The starting design is an 85-residue minibinder against 6-carboxy-5,6,7,8-tetrahydropterin synthase from Candidatus Hadarchaeia. The structures and binding effects described here may be plausible, but all are computed, not measured.

Target: MLIEFTKGLGFSASHFIIGHKKCEHLHGHNWRVGVTVEGEPDERGLVVDFFDLESFLKSLCDSYDHRLLLPENNSSLKRLLEGESTRISVHGREFEFPSEDVVWLPVVNTTVEEFARVIADEMLRNLLPYPNVRRITVWVEESPGQSATEKRQVKA

Starting binder: GSYEEYKREQLEEARKILDKVLKDFPGLFTKAEMELLDDRVAVVLLRSEGKPGKIRYYAFILDLDDKKAIKKLRRFFERIRRRLQ

This is the structural model for those sequences.
Amino acid sequence: MLIEFTKGLGFSASHFIIGHKKCEHLHGHNWRVGVTVEGEPDERGLVVDFFDLESFLKSLCDSYDHRLLLPENNSSLKRLLEGESTRISVHGREFEFPSEDVVWLPVVNTTVEEFARVIADEMLRNLLPYPNVRRITVWVEESPGQSATEKRQVKA
Amino acid sequence: GSYEEYKREQLEEARKILDKVLKDFPGLFTKAEMELLDDRVAVVLLRSEGKPGKIRYYAFILDLDDKKAIKKLRRFFERIRRRLQ
Repeated sequence: MLIEFTKGLGFSASHFIIGHKKCEHLHGHNWRVGVTVEGEPDERGLVVDFFDLESFLKSLCDSYDHRLLLPENNSSLKRLLEGESTRISVHGREFEFPSEDVVWLPVVNTTVEEFARVIADEMLRNLLPYPNVRRITVWVEESPGQSATEKRQVKA
Repeated sequence: GSYEEYKREQLEEARKILDKVLKDFPGLFTKAEMELLDDRVAVVLLRSEGKPGKIRYYAFILDLDDKKAIKKLRRFFERIRRRLQ
């Protein structure tokens, strides 16, 4: 049994892609996110409750929403100052943001591929308690026709 | 009156702040821009060049659903201005 949840969840955020000539300028997108869950219906006839899926995915999306997303694991990014403001350097250019606007992601770059991976990892953790779930697929769309998909096999 | 009118007024106020920054501090800030991501959020970008080749960007997320957004923007700019002067 395959169920899909794509109820218009996503996040609006600002980022840049370090080392990419066109995308190295600070800019933003309205990312869309969805999940597909494969498994067997339980004794209630449910693979997973849609309210649980919505809650898990919405919580992740809300944590990125209206934020500046920065790649924690990028080797070209230097952290110069952390306090009320976050100041960084990338290839001789300095950036400063209110720290409350910044979200650090455990990624090498804030690409749609890395977003799919991070969200899939979190969704996998949230769905581990569901013994009837076998596989999840997370998709992230940066703009129409530009998306990434990440699959995870769930093991009890 | 309406929610759409409120948002438009907030964007207009933010624009006035950016225009005033460039007008009042031309030796400090070389660029002030605002990019709307959707109807509820914009990215504000300020560019400063204190020394030749020493470029610094200041960015702020203007959240139109936050009633304190314009006040936070003014505080952010004032904090930067004091540090640069």

The binder's third strand pairs with a target strand, backbone to backbone, at the target's Glu94 and Glu96. Further along, binder Ile61 sits among the target's His66, Arg67, Leu68 and Asp101. The binder's first strand lays Leu37 against target Ala13 and Gly28, while its second helix brings Phe76 to target Pro98, and Arg79 and Arg83 to target Glu84 and Glu96. Each variant is built on and compared with the parent sequence, meaning the best design so far.

## Variant 1: I61R and R83H

As a result of I61R and R83H, predicted affinity falls steeply. The binder can no longer be placed reliably, so there are no new contacts to read. A long, charged arginine may fit poorly where Ile61 sat beside target Arg67, and histidine is unlikely to keep Arg83's salt bridge to target Glu96. Either could be responsible.

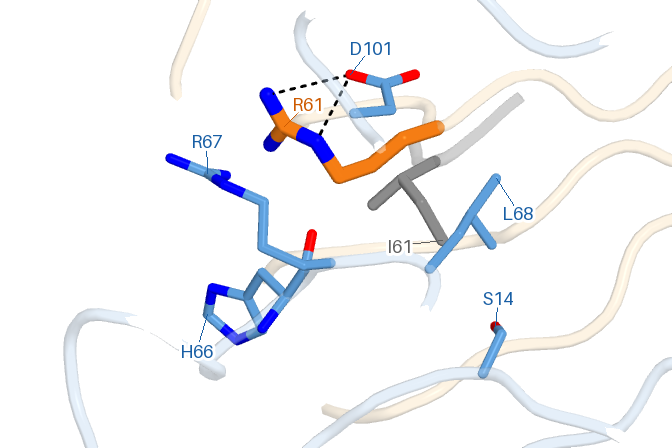
I61R beside target His66, Arg67, Leu68 and Asp101, with the old side chain gray, the new one orange and target residues blue. Only one of the repeated predictions is pictured each time, with dashes for its possible hydrogen bonds; only those that persist from model to model count as bonds in the text.

## Variant 2: I55K and F76L

The I55K, F76L variant looks like an improvement in predicted binding, and becomes the parent sequence. The contacts don't explain why: Lys55 only grazes target Glu94, where Ile55 made a backbone hydrogen bond, and Leu76 meets target Pro98 more lightly than phenylalanine did.

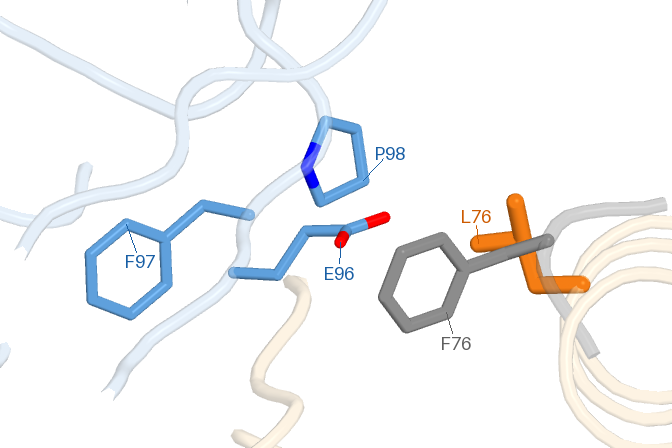
F76L with target Glu96, Phe97 and Pro98.

## Variant 3: E78S

E78S is predicted to be affinity-enhancing, and is carried forward. Neither glutamate nor serine at this second-helix position keeps any contact with the target. Binder Asp38 now rests against target Ser12, but nothing clearly links that to the gain.

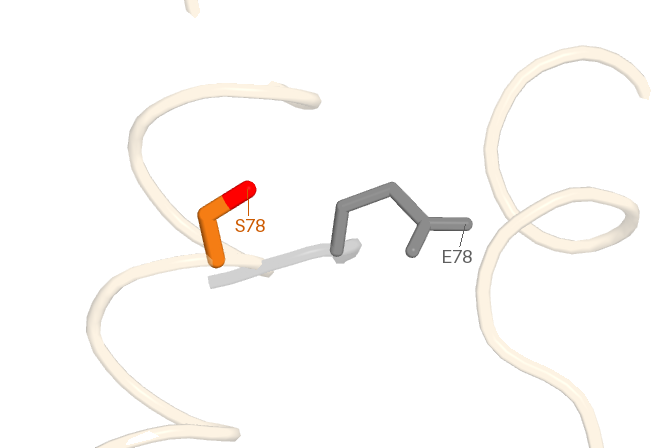
E78S, with no target residue near enough to draw.

## Variant 4: L37K and I61H

If L37K and I61H are applied, binding is expected to drop sharply. Lys37 trades leucine's packing against target Ala13 and Ser14 for contact with Gly28 and a backbone hydrogen bond to Ser12. His61 keeps most of isoleucine's neighbours and adds hydrogen bonds to target Ser14 and the His66 backbone. Burying polar groups may cost more than these bonds repay, at either position.

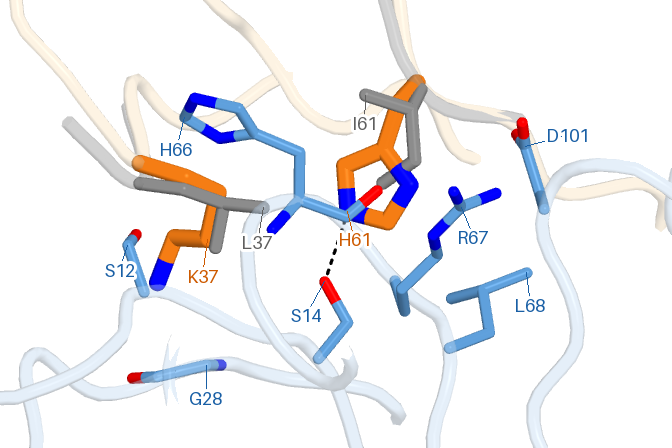
I61H and L37K among target Ser12, Ser14, Gly28, His66 and Asp101.

## Variant 5: R79P and R83N

The computed affinity for R79P with R83N shows a large decline from the parent sequence. Both new residues lose touch with the target, giving up Arg79's bonds to target Glu84 and Ser85 and Arg83's salt bridge to target Glu96. Proline, lacking a backbone NH, may also disturb the second helix.

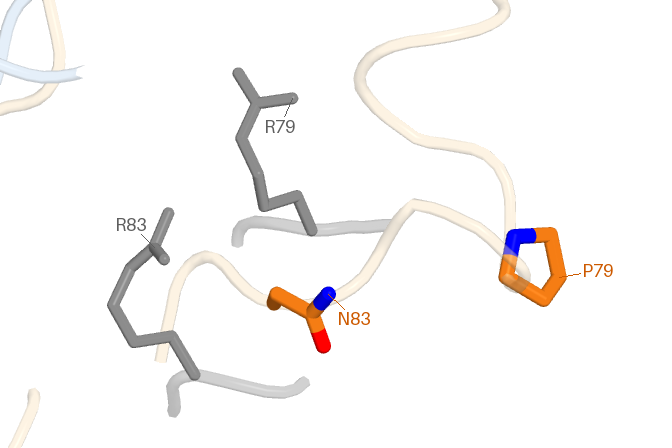
R83N and R79P, with the old binder laid onto the new pose and no target residue close enough to draw.

## Variant 6: V43T and L76F

For V43T with L76F, the predicted verdict is improved binding, and both changes enter the parent sequence. Thr43, on the second strand, keeps valine's branched shape and its contact with target Ser14 while adding a hydrogen bond to it. The restored Phe76 spans target Glu96, Phe97 and Pro98, where leucine reached only the proline. Both look helpful, but their shares can't be separated.

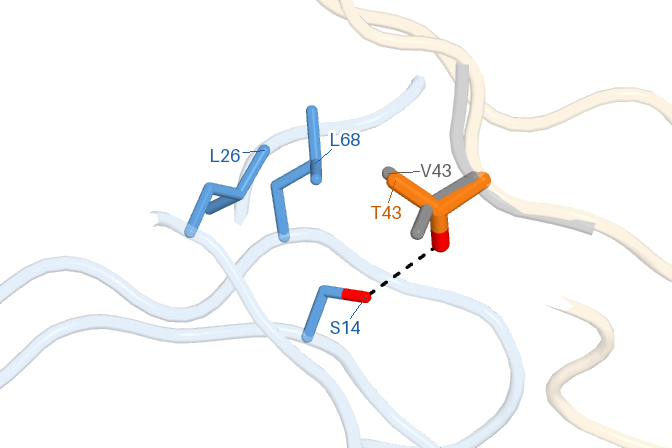
V43T with target Ser14, Leu26 and Leu68.

## Variant 7: R79Y

As a result of R79Y, modelled affinity decreases greatly. Arg79 made a salt bridge to target Glu84 and a hydrogen bond to Ser85, whereas tyrosine merely leans against that serine. Since this change comes alone, it is good evidence that the helix needs a long, positive side chain here.

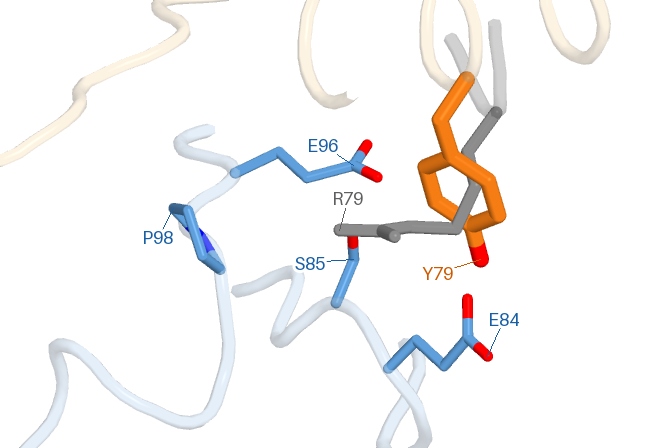
R79Y with target Glu84, Ser85, Glu96 and Pro98.

## Variant 8: L37A and K54R

Honestly, L37A with K54R looks like a step backward in predicted binding. Arg54 preserves the binder loop's salt bridge to target Glu94. Ala37 loses leucine's packing against target Ser12, Ala13 and Gly28, and its backbone hydrogen bond moves from target Asn30 to Ser12. That makes the shortened side chain the likelier cause.

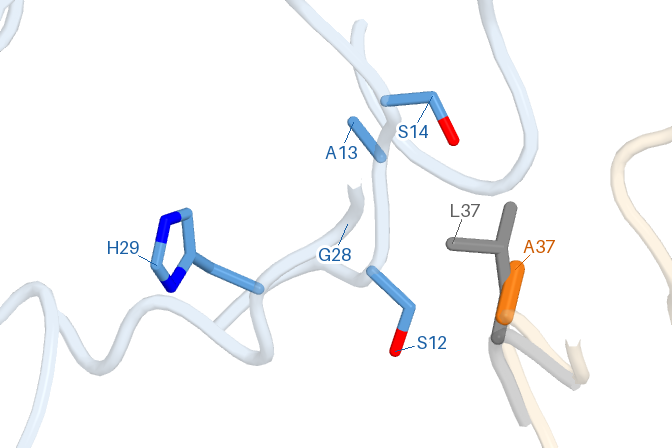
L37A with target Ser12, Ala13 and Gly28.

## Variant 9: E35F

E35F falls in the strongly affinity-reducing class, by prediction. Phe35 still lies against target His27, but cannot make glutamate's hydrogen bond to the backbone of target Gly28. The first strand seems to need that polar anchor more than extra hydrophobic surface.

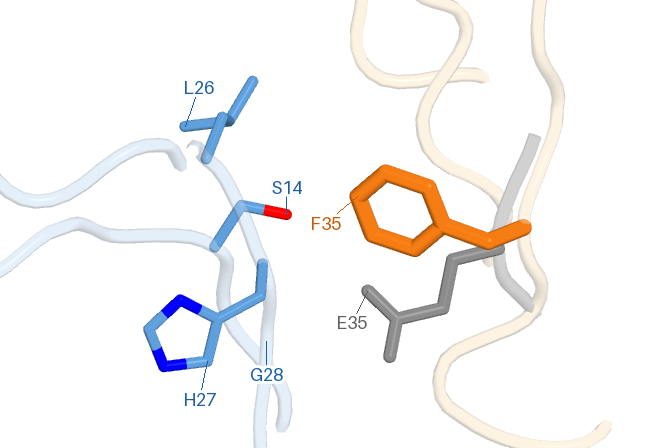
E35F with target Leu26, His27 and Gly28.

## Variant 10: V41L and Y57T

If the binder takes V41L and Y57T, predicted binding goes far down. Leu41 loses valine's contact with target His66 and only brushes Ala13. Thr57 keeps the strand pairing and touches target Phe95, but no longer reaches Arg93 as tyrosine did. The whole binder shifts, and its Glu35 lets go of target His27 and Gly28. Either change could have unseated it.

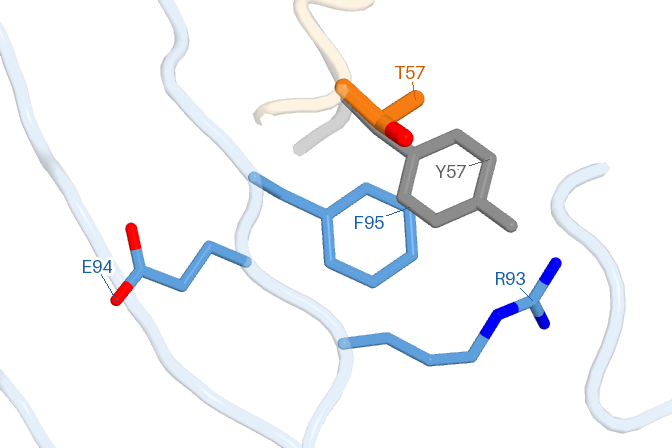
Y57T with target Arg93, Glu94 and Phe95.

## Variant 11: L37F and R79W

With L37F and R79W, computed affinity lands far below that of the parent sequence. Phe37 keeps leucine's contacts and adds target His29. Trp79 lies against target Ser85 and Glu96 but forfeits the Glu84 salt bridge. Given R79Y, that loss could suffice, although binder Glu35 also loses its hold on target His27 and Gly28.

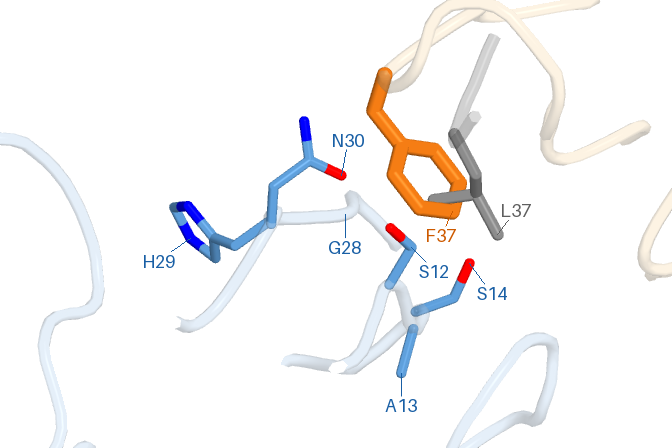
L37F with target Ser12, Ala13, Gly28, His29 and Asn30.

## Variant 12: K54E

The verdict on K54E is that predicted binding stays about steady, and the parent sequence keeps lysine. Reversing the charge removes the salt bridge to target Glu94, leaving Glu54 without a lasting partner. That loop contact apparently contributes little, as is common for ion pairs exposed to water.

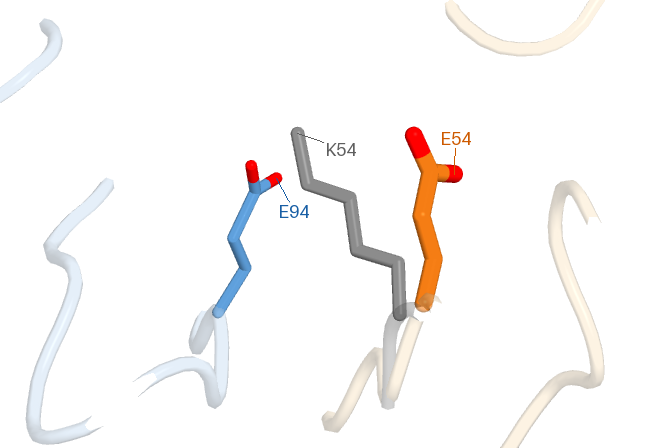
K54E with target Glu94.

## Variant 13: K55D and F60N

As a result of K55D and F60N, expected affinity plunges, and no trustworthy bound arrangement emerges. In the parent sequence, Lys55 pairs its backbone with target Glu94 and Phe60 covers target Pro98. Aspartate and asparagine are both poor strand formers, so the third strand may suffer. Repulsion from Glu94 or loss of the ring could also contribute.

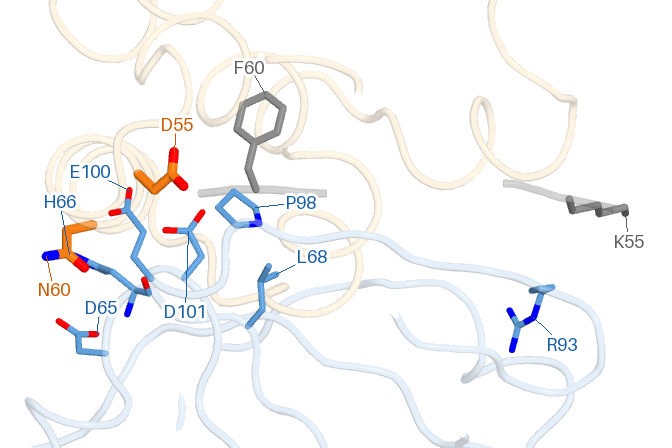
F60N and K55D laid onto the earlier design's pose, with target residues including Arg93, Pro98 and Asp101.

## Variant 14: R79Y and R83K

The R79Y, R83K variant looks like a long step backward in modelled binding. Tyr79 again touches only target Ser85, and Lys83, though still positive, loses arginine's contacts with target Glu96 and Arg87. R79Y is already very costly alone, so this says little about position 83.

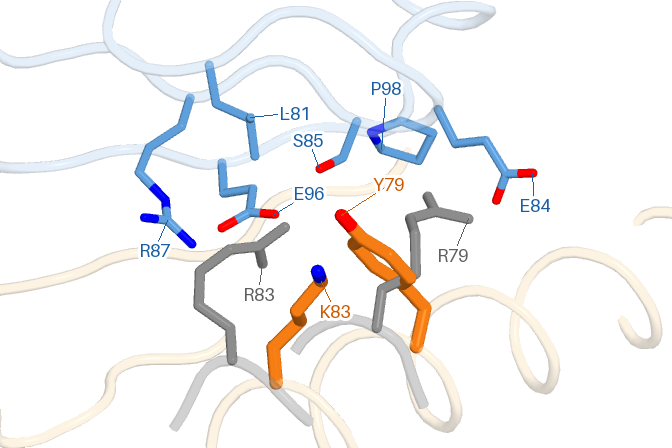
R79Y and R83K with target Glu84, Ser85, Arg87 and Glu96.

## Variant 15: I61V

I61V comes out roughly affinity-neutral in the prediction, and is not kept. Valine retains the packing against target His66, Arg67, Leu68 and Asp101, along with the backbone hydrogen bond to Asp101. A slightly smaller branched hydrophobe seems to serve about as well.

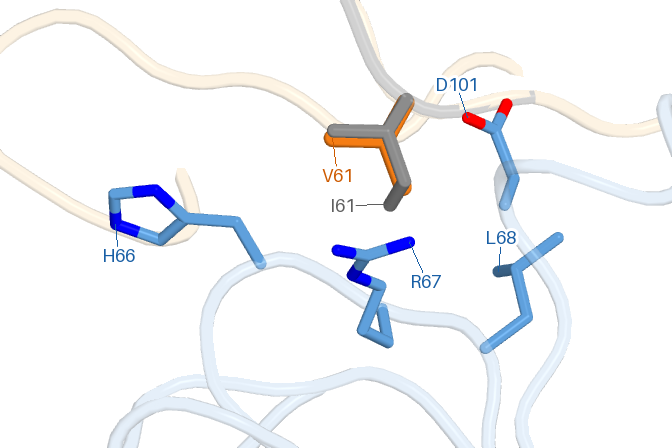
I61V with target His66, Arg67, Leu68 and Asp101.

## Variant 16: Y6H and M34L

If Y6H and M34L are introduced, binding is predicted to stay essentially flat, so the parent sequence stands. Position 6 is in the first helix and position 34 in the first strand, and neither engages the target consistently before or after.

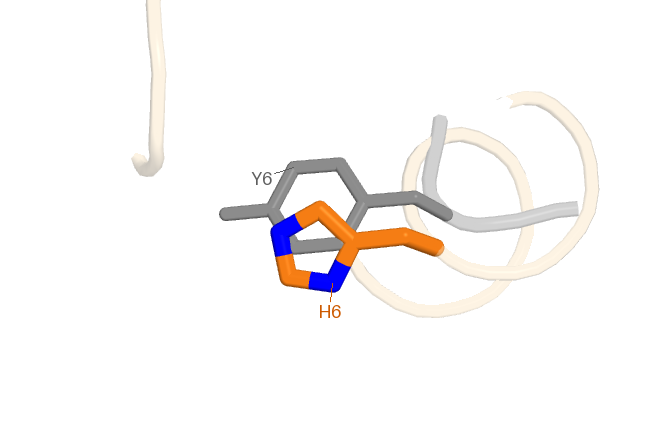
Y6H, with no target residue within drawing range.

## Variant 17: K55Y and A59L

For K55Y with A59L, predicted affinity declines from the parent sequence. Tyr55 loses the backbone hydrogen bond to target Glu94. Leu59 keeps alanine's contacts with target Glu96 and Phe97 and also reaches Leu26. The strand end may fray, or leucine may crowd the interface; this pair can't tell us which.

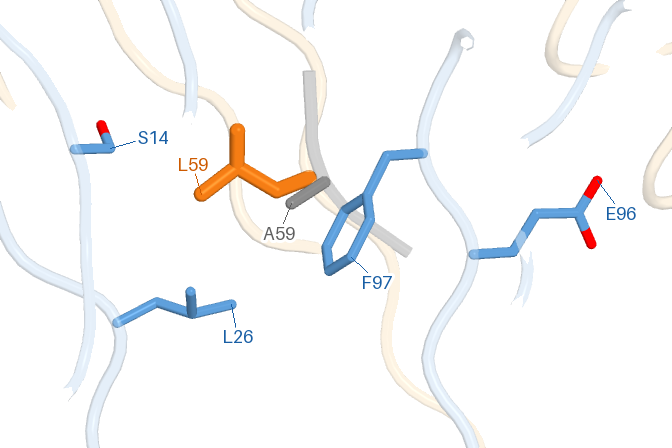
A59L with target Ser14, Leu26, Glu96 and Phe97.

## Variant 18: E33D and L45V

On E33D with L45V, the computed verdict is little difference in binding, and neither is adopted. The shorter Asp33 drops the hydrogen bond to target His25, while Val45 settles against target Leu26, which leucine only skimmed. The effects may be small, or may cancel.

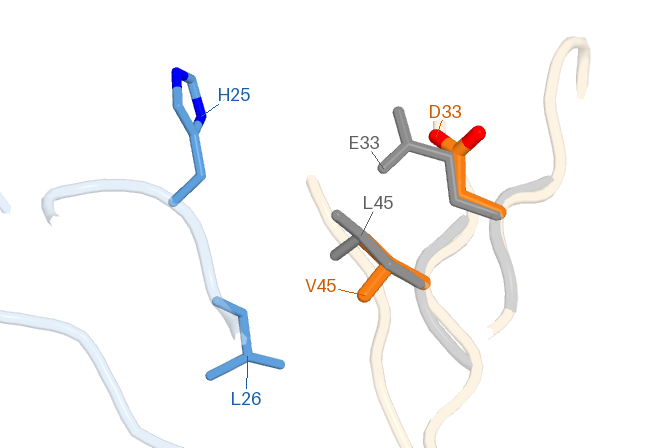
L45V and E33D with target His25 and Leu26.

## The best design and what the target wants

Variant 6 is the best of the series, with predicted binding far better than the start's. It carries I55K, E78S and V43T, with position 76 back to phenylalanine, and its interface is modelled with confidence.

Final binder: GSYEEYKREQLEEARKILDKVLKDFPGLFTKAEMELLDDRVATVLLRSEGKPGKKRYYAFILDLDDKKAIKKLRRFFSRIRRRLQ

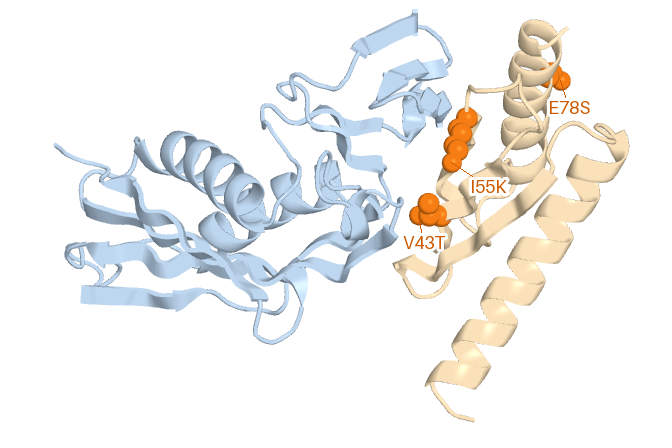
The final complex, with the target pale blue, the binder pale orange and side chains that differ from the start as orange spheres.

The predictions favor a binder whose third strand pairs with target Glu94 and Glu96, with well-fitted side chains around it. The clearest needs, each shown by a single change, are binder Arg79, reaching target Glu84 and Ser85, and binder Glu35, bonding to the backbone of target Gly28. Aromatic replacements fare badly at both.

At binder position 61 they favor a branched hydrophobe, isoleucine or valine. Evidence from paired changes is less certain, but supports keeping the binder's aliphatic Leu37 and Val41, small Ala59, hydrogen-bonding Thr43, aromatic Tyr57, Phe60 and Phe76, and positive Lys55 and Arg83. Serine is preferred to glutamate at 78, for no evident structural reason, while binder positions 6, 33, 34, 45 and 54 appear more forgiving.

They argue against polar side chains in the packed sites at 37 and 61, poor strand formers in the pairing strand, and proline in the second helix. An added contact is no guarantee of better predicted binding, especially when a polar anchor is lost along the way.